An arginine sits between a leucine and a phenylalanine on one strand of the target, a positive charge in a site rich in aspartates. The target is a type III secretion system chaperone from unclassified Verrucomicrobiota.

Target sequence: MLIEHFKDLLKELGENIGLPDLKSDNDGLCSLRFDDKVTLDFECQESTGALIISSILGALLPHEAKAFYPILLEANLLWGGTGGATIGVDPATLSVFLCYQEKIEGMEFLRFQELIKGFSDTALFWNQRLQQGPGGSDAKAPEISSSTEATSQAGGEALPPLGTTFA

Starting minibinder, 88 residues: NEERERRRRMFITLVRRYLDRFGLSDEFKERVERAIERFDANQAESLLRLLIRRHYDLEMRGEEISEEDIIELLRRAMYVHEVNIPLN

Backbone model:
């Protein structure tokens, strides 16, 4: 059963990070909160065979929302600013969601672990970016992670940073 | 702590705002508000996420969220397991 595979992945994760009580509920849901900053919400959806990962990154201030929309759309362009996930905004609350899904059948623990790291890194970046406001594109990006302004450059640059080699 | 209380208040506020779109009776909204007053931040966040998800699922079928749906989602949000993980 797909939920049992999800539970096995969570059990292995818990053993790996020293949290042996890590488990999903009976509906295949689990929340992991990283550094008291972002929460990753997992759902194992039996009907589709998908593992769904999502995070509410924050809510846009009404007077800033219009300025953020093109920034968020650019992040989605070819998934360059989202690392394969998508960013959406609920219009009623202005809540910003990062969302990803992948087939859980046959998913190995290494892949699960990679997903959690990539998704949490992206969620942390966008959580901080949203707090800076739409003019915050001048804020320093982590120099080690990708490009200087990873989200904007990955989503909107005509050319990749020079560190990207040609095949 | 102070940040958890701030996060809690934010999500409770967002839940109230989201519920306003459903045309619910004032009596039922007051019941929901009393119930979520006891929620911690993760429970309130989970309720918001579950409400949004259920609404869009129902909307795709031309259906509206019911009081029974909301009561079910309140129950689910109460029991979502959250684990705090420090990043290295």
């Amino acid at each position: 059963m797909l939920i049992e595979h999800f539970k096995d992945l969570l059990k292995e994760l818990g053993e790996n990070i020293g949290l042996p009580d890590l488990k999903s509920d009976n509906d295949g849901l689990c929340s992991l909160r990283f550094d008291d900053k972002v929460t990753l919400d997992f759902e194992c959806q039996e009907s589709t065979g998908a593992l769904i990962i999502s995070s509410i990154l924050g809510a846009l201030l009404p007077h800033e929302a219009k300025a953020f929309y093109p920034i968020l759309l650019e992040a989605n362009l070819l998934w360059g600013g989202t690392g394969g996930a998508t960013i959406g905004v609920d219009p009623a609350t202005l809540s910003v969601f990062l969302c990803y899904q992948e087939k859980i059948e046959g998913m190995e623990f290494l892949r699960f672990q990679e997903l959690i790291k990539g998704f949490s890194d992206t969620a942390l970046f966008w959580n901080q970016r949203l707090q800076q406001g739409p003019g915050g594109s001048d804020a320093k990006a982590p120099e080690i992670s990708s490009s200087t302004e990873a989200t904007s450059q990955a989503g909107g640059e005509a050319l990749p940073p020079l560190g990207t080699t040609f095949a | 702590n102070e940040e958890r209380e701030r996060r809690r208040r934010m999500f409770i506020t967002l839940v109230r705002r989201y519920l306003d779109r459903f045309g619910l009776s004032d009596e039922f909204k007051e019941r929901v508000e009393r119930a979520i007053e006891r929620f911690d931040a993760n429970q309130a966040e989970s309720l918001l996420r579950l409400l949004i998800r259920r609404h869009y699922d129902l909307e795709m079928r031309g259906e509206e969220i019911s009081e029974e749906d909301i009561i079910e989602l309140l129950r689910r949000a109460m029991y979502v397991h959250e684990v705090n993980i420090p990043l290295n």

The binder lays helices across the target's Ile56 and Phe97, while a short strand and tail pair with the target's backbone from Ser31 to Asp35, passing that arginine, Arg33. Every structure and effect on binding described here is computed, not measured. Each step mutates the baseline, the best design so far.

## Step 1: R17E and L48A

The binder's Arg17, in helix 1, grazes the target's Ala92 and Thr93, while Leu48, in helix 3, rests on the target's Ile56. What do R17E and L48A do together?

Result: The pair ranks far worse and is dropped, with no reliable pose to inspect. Lost hydrophobic cover over Ile56 is a plausible cause, but the charge reversal could also contribute.

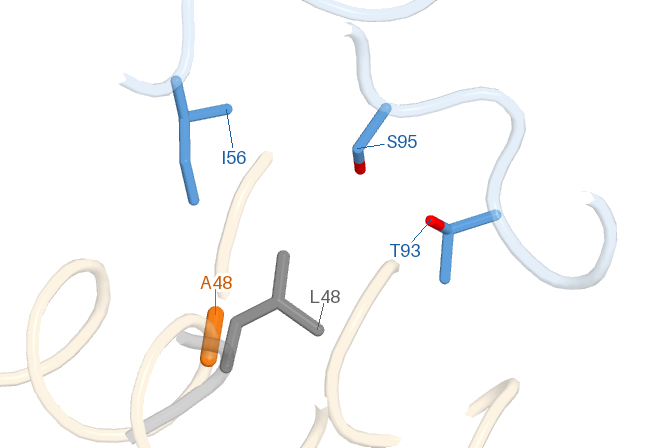
L48A, laid onto the earlier pose, with the old side chain gray, the new one orange and target Ile56, Thr93 and Ser95 blue. The close-ups each come from a single predicted structure, whose polar contacts are dashed; the discussion ignores those that don't recur across predictions.

## Step 2: L48M and N84G

L48M replaces the same leucine over Ile56, and N84G removes a loop side chain that skims the target's Leu19, Arg33 and Asp36. How does this combination fare?

Result: It is predicted to weaken binding greatly, and the baseline stays. The binder cannot be placed with confidence. Methionine may fit less snugly, or glycine may loosen the tail.

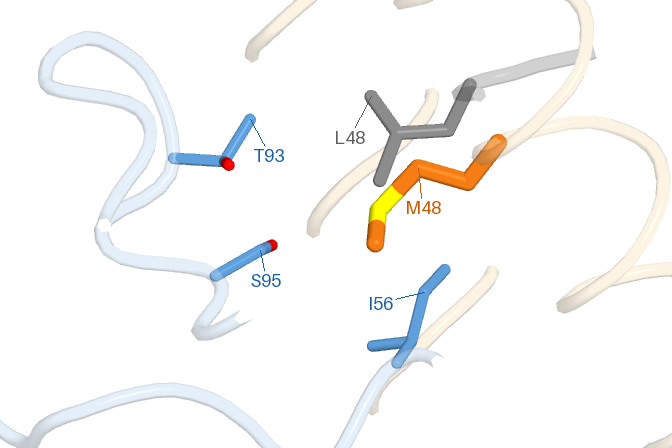
L48M beside target Ile56, Thr93 and Ser95.

## Step 3: I52F

Ile52, in the binder's helix 3, lies against the target's Asp90 and Phe97. What happens when I52F makes it aromatic?

Result: This mutation is predicted to be very harmful and is discarded. No dependable pose emerges, perhaps because a rigid ring is too large for the space that isoleucine fills.

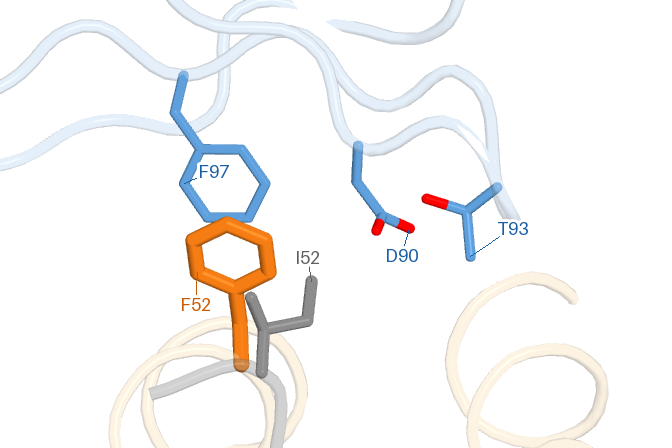
I52F with target Asp90, Thr93 and Phe97.

## Step 4: F11Y and H81Y

The binder's Phe11, in helix 1, touches the target's Ile56, and its strand residue His81 pairs with the backbone of target Ser31. What follows from F11Y and H81Y?

Result: The variant ranks worse and is not kept. Both contacts survive, and Tyr81 adds packing against target Leu22 and Lys23, but binder Tyr56 loses its hydrogen bond to target Asp90. Burying a hydroxyl near Ile56 may be costly, though neither mutation is tested alone.

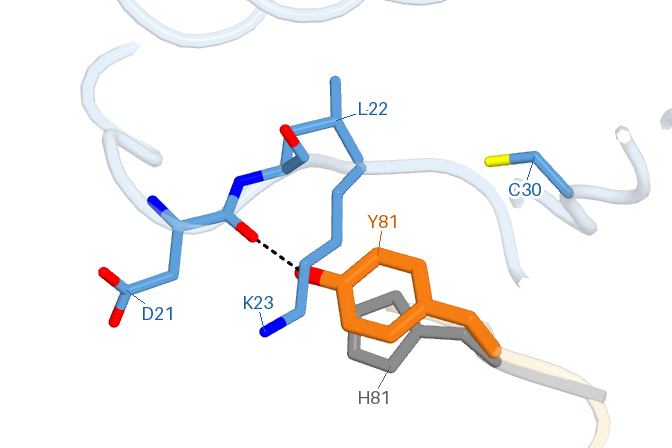
H81Y near target Asp21, Leu22, Lys23 and Cys30.

## Step 5: N84D

The binder's loop residue Asn84 only brushes the target's Leu19, Arg33 and Asp36. What does a negative charge from N84D do?

Result: It is predicted to weaken binding, so asparagine stays. Asp84 hydrogen-bonds to the backbone of target Asp35 and Asp36, but binder Val83 loses its contact with target Leu22 and its backbone bond to Ser31. The new bonds may come at the expense of strand pairing, and they put an acid beside two others.

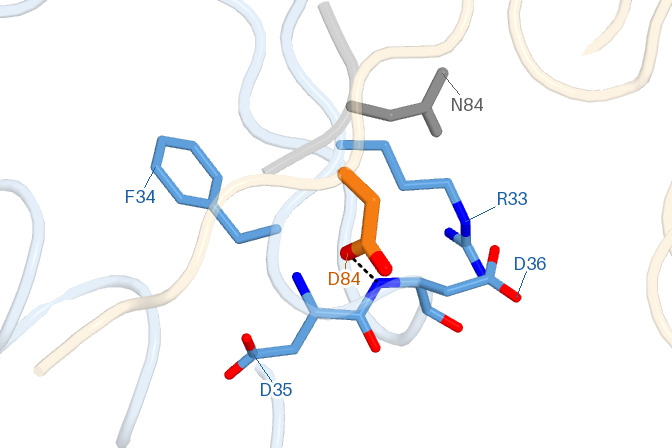
N84D alongside target Arg33, Phe34, Asp35 and Asp36.

## Step 6: V83L

Val83, in the binder's strand, touches the target's Leu22 and pairs with the backbone of Ser31 and Arg33. How does the extra carbon of V83L play out?

Result: The design ranks worse and is set aside. Leu83 loses those backbone bonds and only grazes target Leu19 and Arg33. Valine's branching close to the backbone favors strands, which probably helps maintain the pairing.

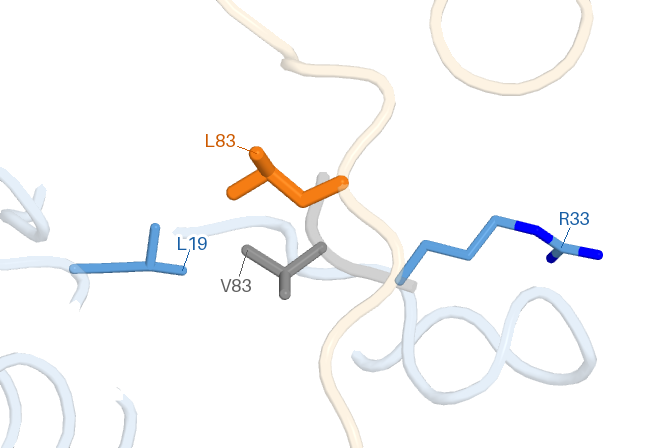
V83L with target Leu19 and Arg33, the old binder laid onto the new pose.

## Step 7: V80P

Just before the binder's strand, Val80 lightly touches the target's Asp25, Leu29 and Ser31. What is the effect of V80P?

Result: Proline is predicted to be very harmful here and is rejected. It keeps no steady target contact, and binder Arg7 and Glu45 lose their packing against target Arg33 and Ile56, respectively. Its constrained backbone may distort the approach to the strand.

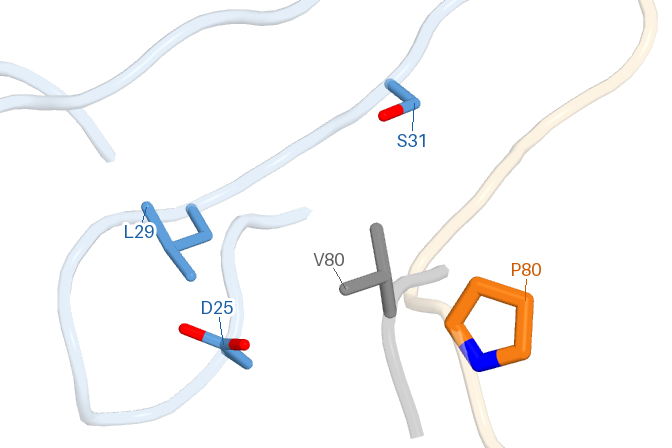
V80P near target Asp25, Leu29 and Ser31.

## Step 8: R76Y

Arg76, in the binder's helix 4, forms a salt bridge with the target's Asp27. Where does R76Y rank?

Result: It ranks far worse, leaving the baseline in place. Tyr76 hydrogen-bonds to Asp27 and leans on target Leu29, but the salt bridge is gone. A bulky neutral ring probably suits this acidic loop less well than a flexible positive chain.

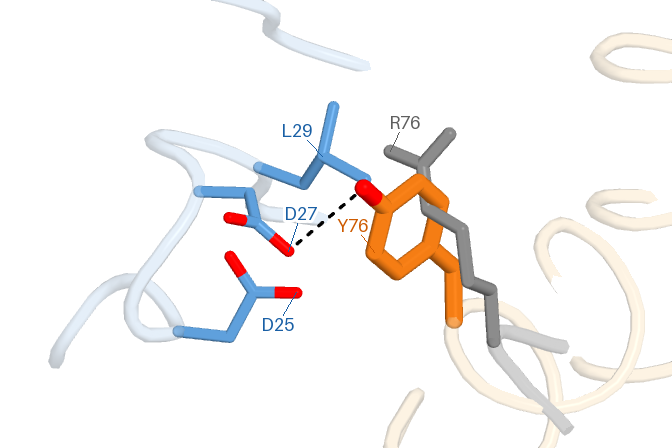
R76Y with target Asp25, Asp27 and Leu29.

## Step 9: R76K and V83N

R76K shortens the binder's partner for target Asp27, and V83N makes the strand valine beside target Leu22 polar. What is their joint effect?

Result: Together they are predicted to weaken binding sharply, and the pair is dropped. Lys76 scarcely reaches the acidic loop. Asn83 keeps the strand pairing and adds bonds to the backbone of target Lys23 and Ser31. Those may not repay the cost of burying an amide, although the lost salt bridge could also matter.

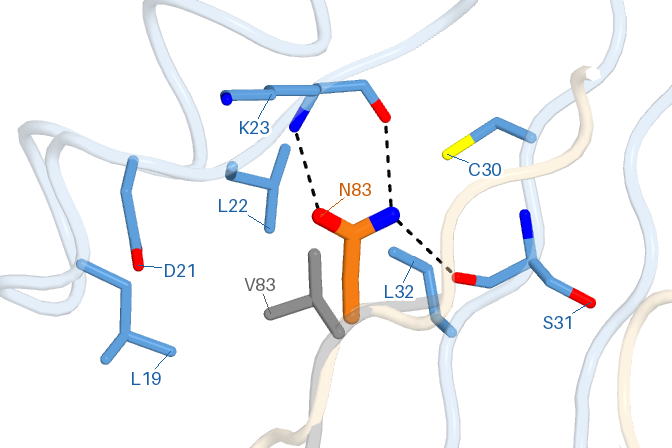
V83N among target Leu19, Asp21, Leu22, Lys23, Cys30, Ser31 and Leu32.

## Step 10: R17L and P86N

The binder's Arg17 skims target Ala92 and Thr93, and Pro86 in its tail skims target Asp35. How do R17L and P86N compare with the baseline?

Result: They are predicted to be harmless but bring no gain, so the baseline stays. Leu17 settles against Thr93, while Asn86 remains peripheral. Neither original side chain seems essential.

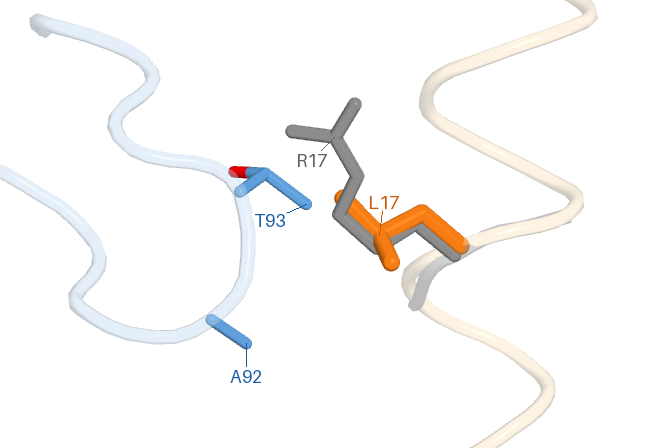
R17L next to target Ala92 and Thr93.

## Step 11: R4K

Early in the binder's helix 1, Arg4 makes a glancing contact with the target's Asp36. What does R4K change?

Result: The ranking hardly moves, and arginine is retained. Lys4 has no stable target contact, but it preserves the charge, and there is probably little to lose.

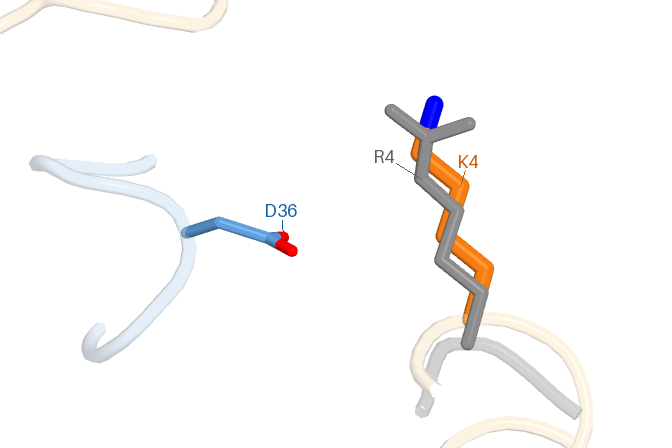
R4K with target Asp36.

## Step 12: V80E and E82R

The binder's Val80 brushes target Asp25, Leu29 and Ser31, while its strand residue Glu82 lies against target Ser31 and Arg33. What comes of V80E with E82R?

Result: This pair is predicted to be harmful and is not adopted. Glu80 touches Leu29 but sits near target Asp41, and Arg82 keeps only the Ser31 contact. Repulsion could act at either place, between the acids or between Arg82 and Arg33.

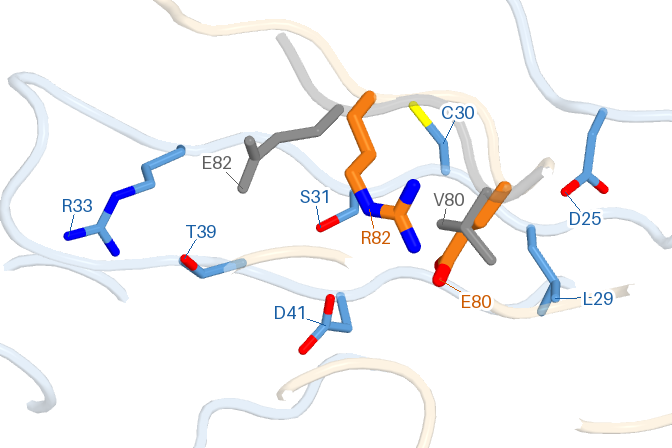
V80E and E82R with target Asp25, Leu29, Cys30, Ser31, Arg33, Thr39 and Asp41.

## Step 13: R76N and E82Y

R76N removes the binder's charge facing target Asp27, and E82Y replaces the glutamate lying against target Ser31 and Arg33. How does the design respond?

Result: It ranks about the same, and the baseline is unchanged. Both new side chains make only faint contact, while binder Glu45 gains a hydrogen bond to target Thr39 and Val83 reaches target Leu32. These gains may compensate, and lost charge alone seems unlikely to explain step 8.

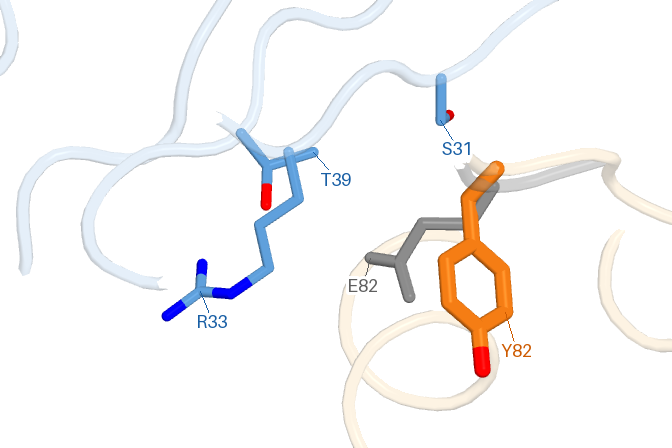
E82Y near target Ser31, Arg33 and Thr39.

## Step 14: R76K and L87K

R76K again alters the bridge to target Asp27, now with L87K, which replaces a tail leucine resting on target Phe34 and Asp35. What is the outcome?

Result: The combination is predicted to be harmless, though it is not carried forward. Lys76 touches Asp27 without a salt bridge, and Lys87 keeps only its packing against Asp35. This tolerance points to V83N as the likelier problem in step 9.

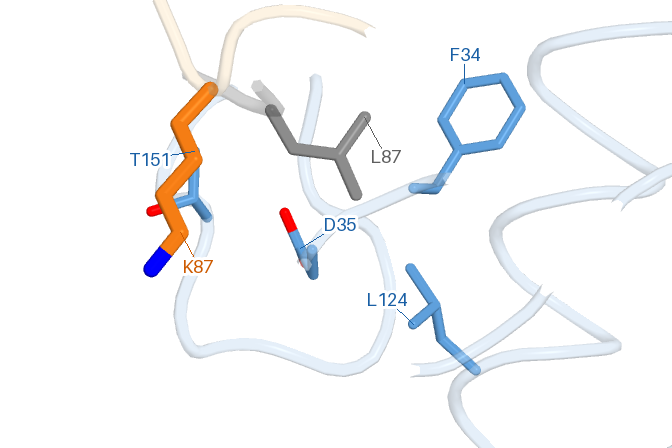
L87K with target Phe34, Asp35, Leu124 and Thr151.

## Step 15: R49H and H81Y

Arg49, in the binder's helix 3, forms a salt bridge with target Asp41 and touches Phe97, while binder His81 pairs with target Ser31. What do R49H and H81Y produce?

Result: The design ranks better and becomes the baseline. His49 hydrogen-bonds to target Asp41 and Ser54 and fits against Ile56 and Phe97. Tyr81 nestles among target Leu19, Leu22, Cys30 and Leu32, bonds to the backbone of Asp21 and Lys23, and pairs with both Ser31 and Arg33. Binder Arg21 loses its salt bridge to target Asp90.

Both rings combine packing with hydrogen bonding, which probably suits these partly polar surfaces. Since H81Y also appears in step 4, the gain seems to depend on context, and neither mutation earns sole credit.

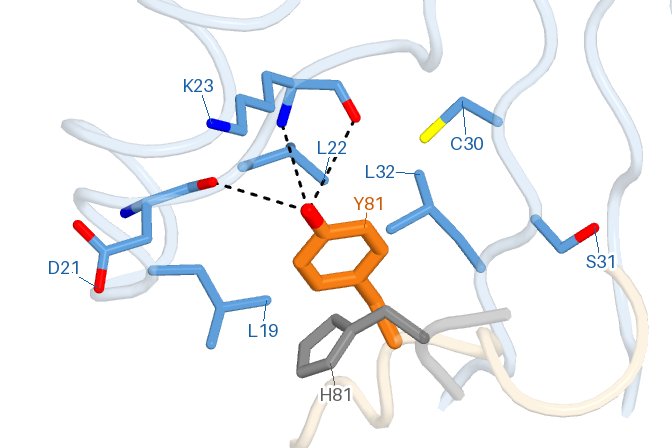
H81Y among target Leu19, Asp21, Leu22, Lys23, Cys30, Ser31 and Leu32, the old binder laid onto the new pose.

## Step 16: Y18A

Tyr18, in the binder's helix 1, rests on the target's Ala92 and Thr93. What happens when Y18A removes its ring?

Result: The mutation is predicted to be helpful and joins the baseline. Ala18 only grazes Thr93, but binder Leu14 now meets target Ala59, and binder Arg21 regains its bridge to Asp90. Less bulk may let the helix settle more favorably.

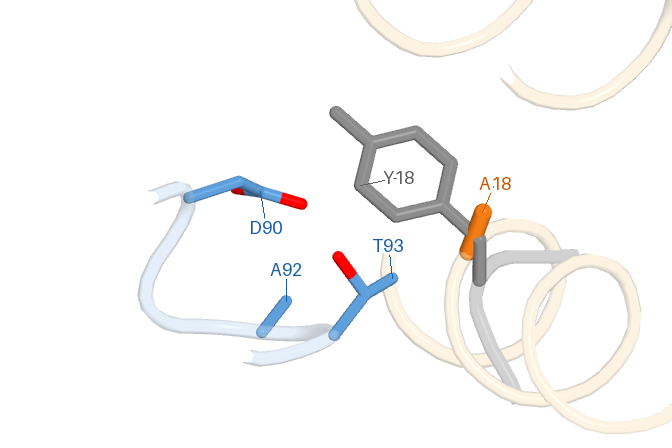
Y18A beside target Asp90, Ala92 and Thr93.

## Step 17: R17L and R76K

The binder's Arg17 now lies against target Thr93, and its Arg76 bridges to target Asp27 and touches Leu29. How do R17L and R76K fare in this setting?

Result: They are predicted to strengthen binding, and both are kept. Leu17 holds the Thr93 contact, while Lys76 forms salt bridges with both Asp25 and Asp27 of the target. Each appears earlier in a neutral pair, so the intervening mutations may have improved their fit. Their separate contributions are unknown.

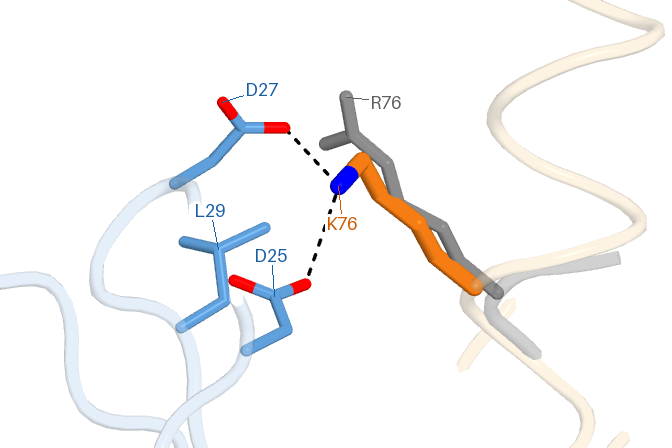
R76K with target Asp25, Asp27 and Leu29.

## Step 18: A18R and E82S

The binder's Ala18 lightly touches target Thr93, and its Glu82 now only skims target Leu19 and Arg33. What do A18R and E82S do?

Result: The variant ranks worse and is dropped. Arg18 bridges to target Asp90, but binder Arg21 loses that partner and Leu17 leaves Thr93. The two arginines may simply compete. Ser82, which just brushes target Ser31, could also contribute.

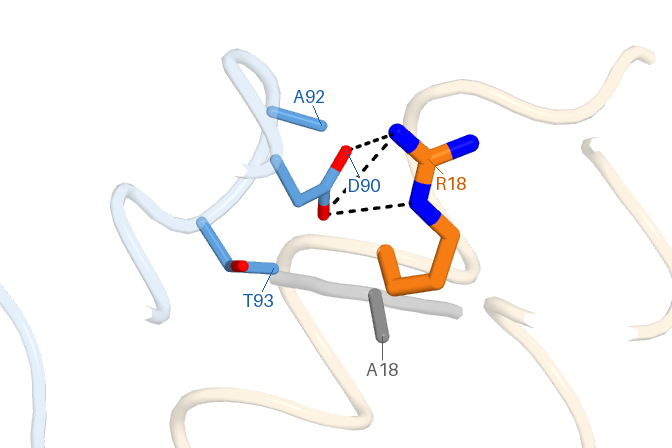
A18R near target Asp90, Ala92 and Thr93.

## What this target wants

The best design comes from step 17, carries R17L, Y18A, R49H, R76K and H81Y, and ranks far better than the start, with a confidently predicted interface.

Final sequence: NEERERRRRMFITLVRLALDRFGLSDEFKERVERAIERFDANQAESLLHLLIRRHYDLEMRGEEISEEDIIELLRKAMYVYEVNIPLN

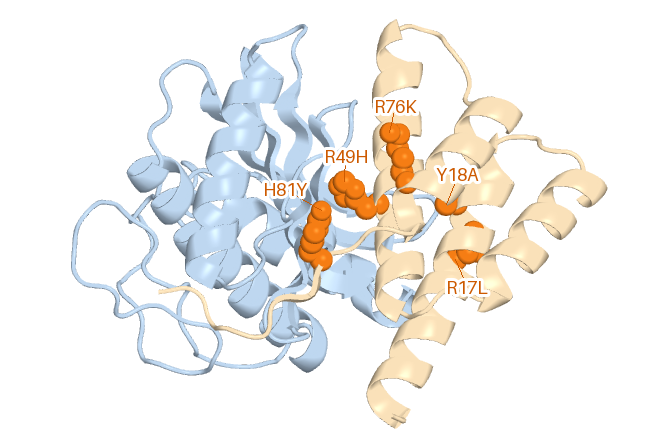
The final complex, with the target pale blue, the binder pale orange and side chains that differ from the start as orange spheres.

The predictions favor a binder strand paired with the target from Ser31 to Asp35. Tyrosine at binder position 81 fills the leucine-rich patch, and Val83, now shifted along the strand, covers target Ile17 and Phe34. Over target Ile56 and Phe97, they favor the closely fitted binder residues Phe11, Leu48 and Ile52, with His49 adding a hydrogen bond.

Around this core, they favor complementary charges: binder Lys76 for target Asp25 and Asp27, Arg21 for target Asp90, and Glu45 for target Arg33. Binder position 18 does best small. The predictions argue against rings at binder positions 52 and 76, proline at 80, leucine or probably asparagine at 83, and aspartate at 84, even where such mutations add new contacts.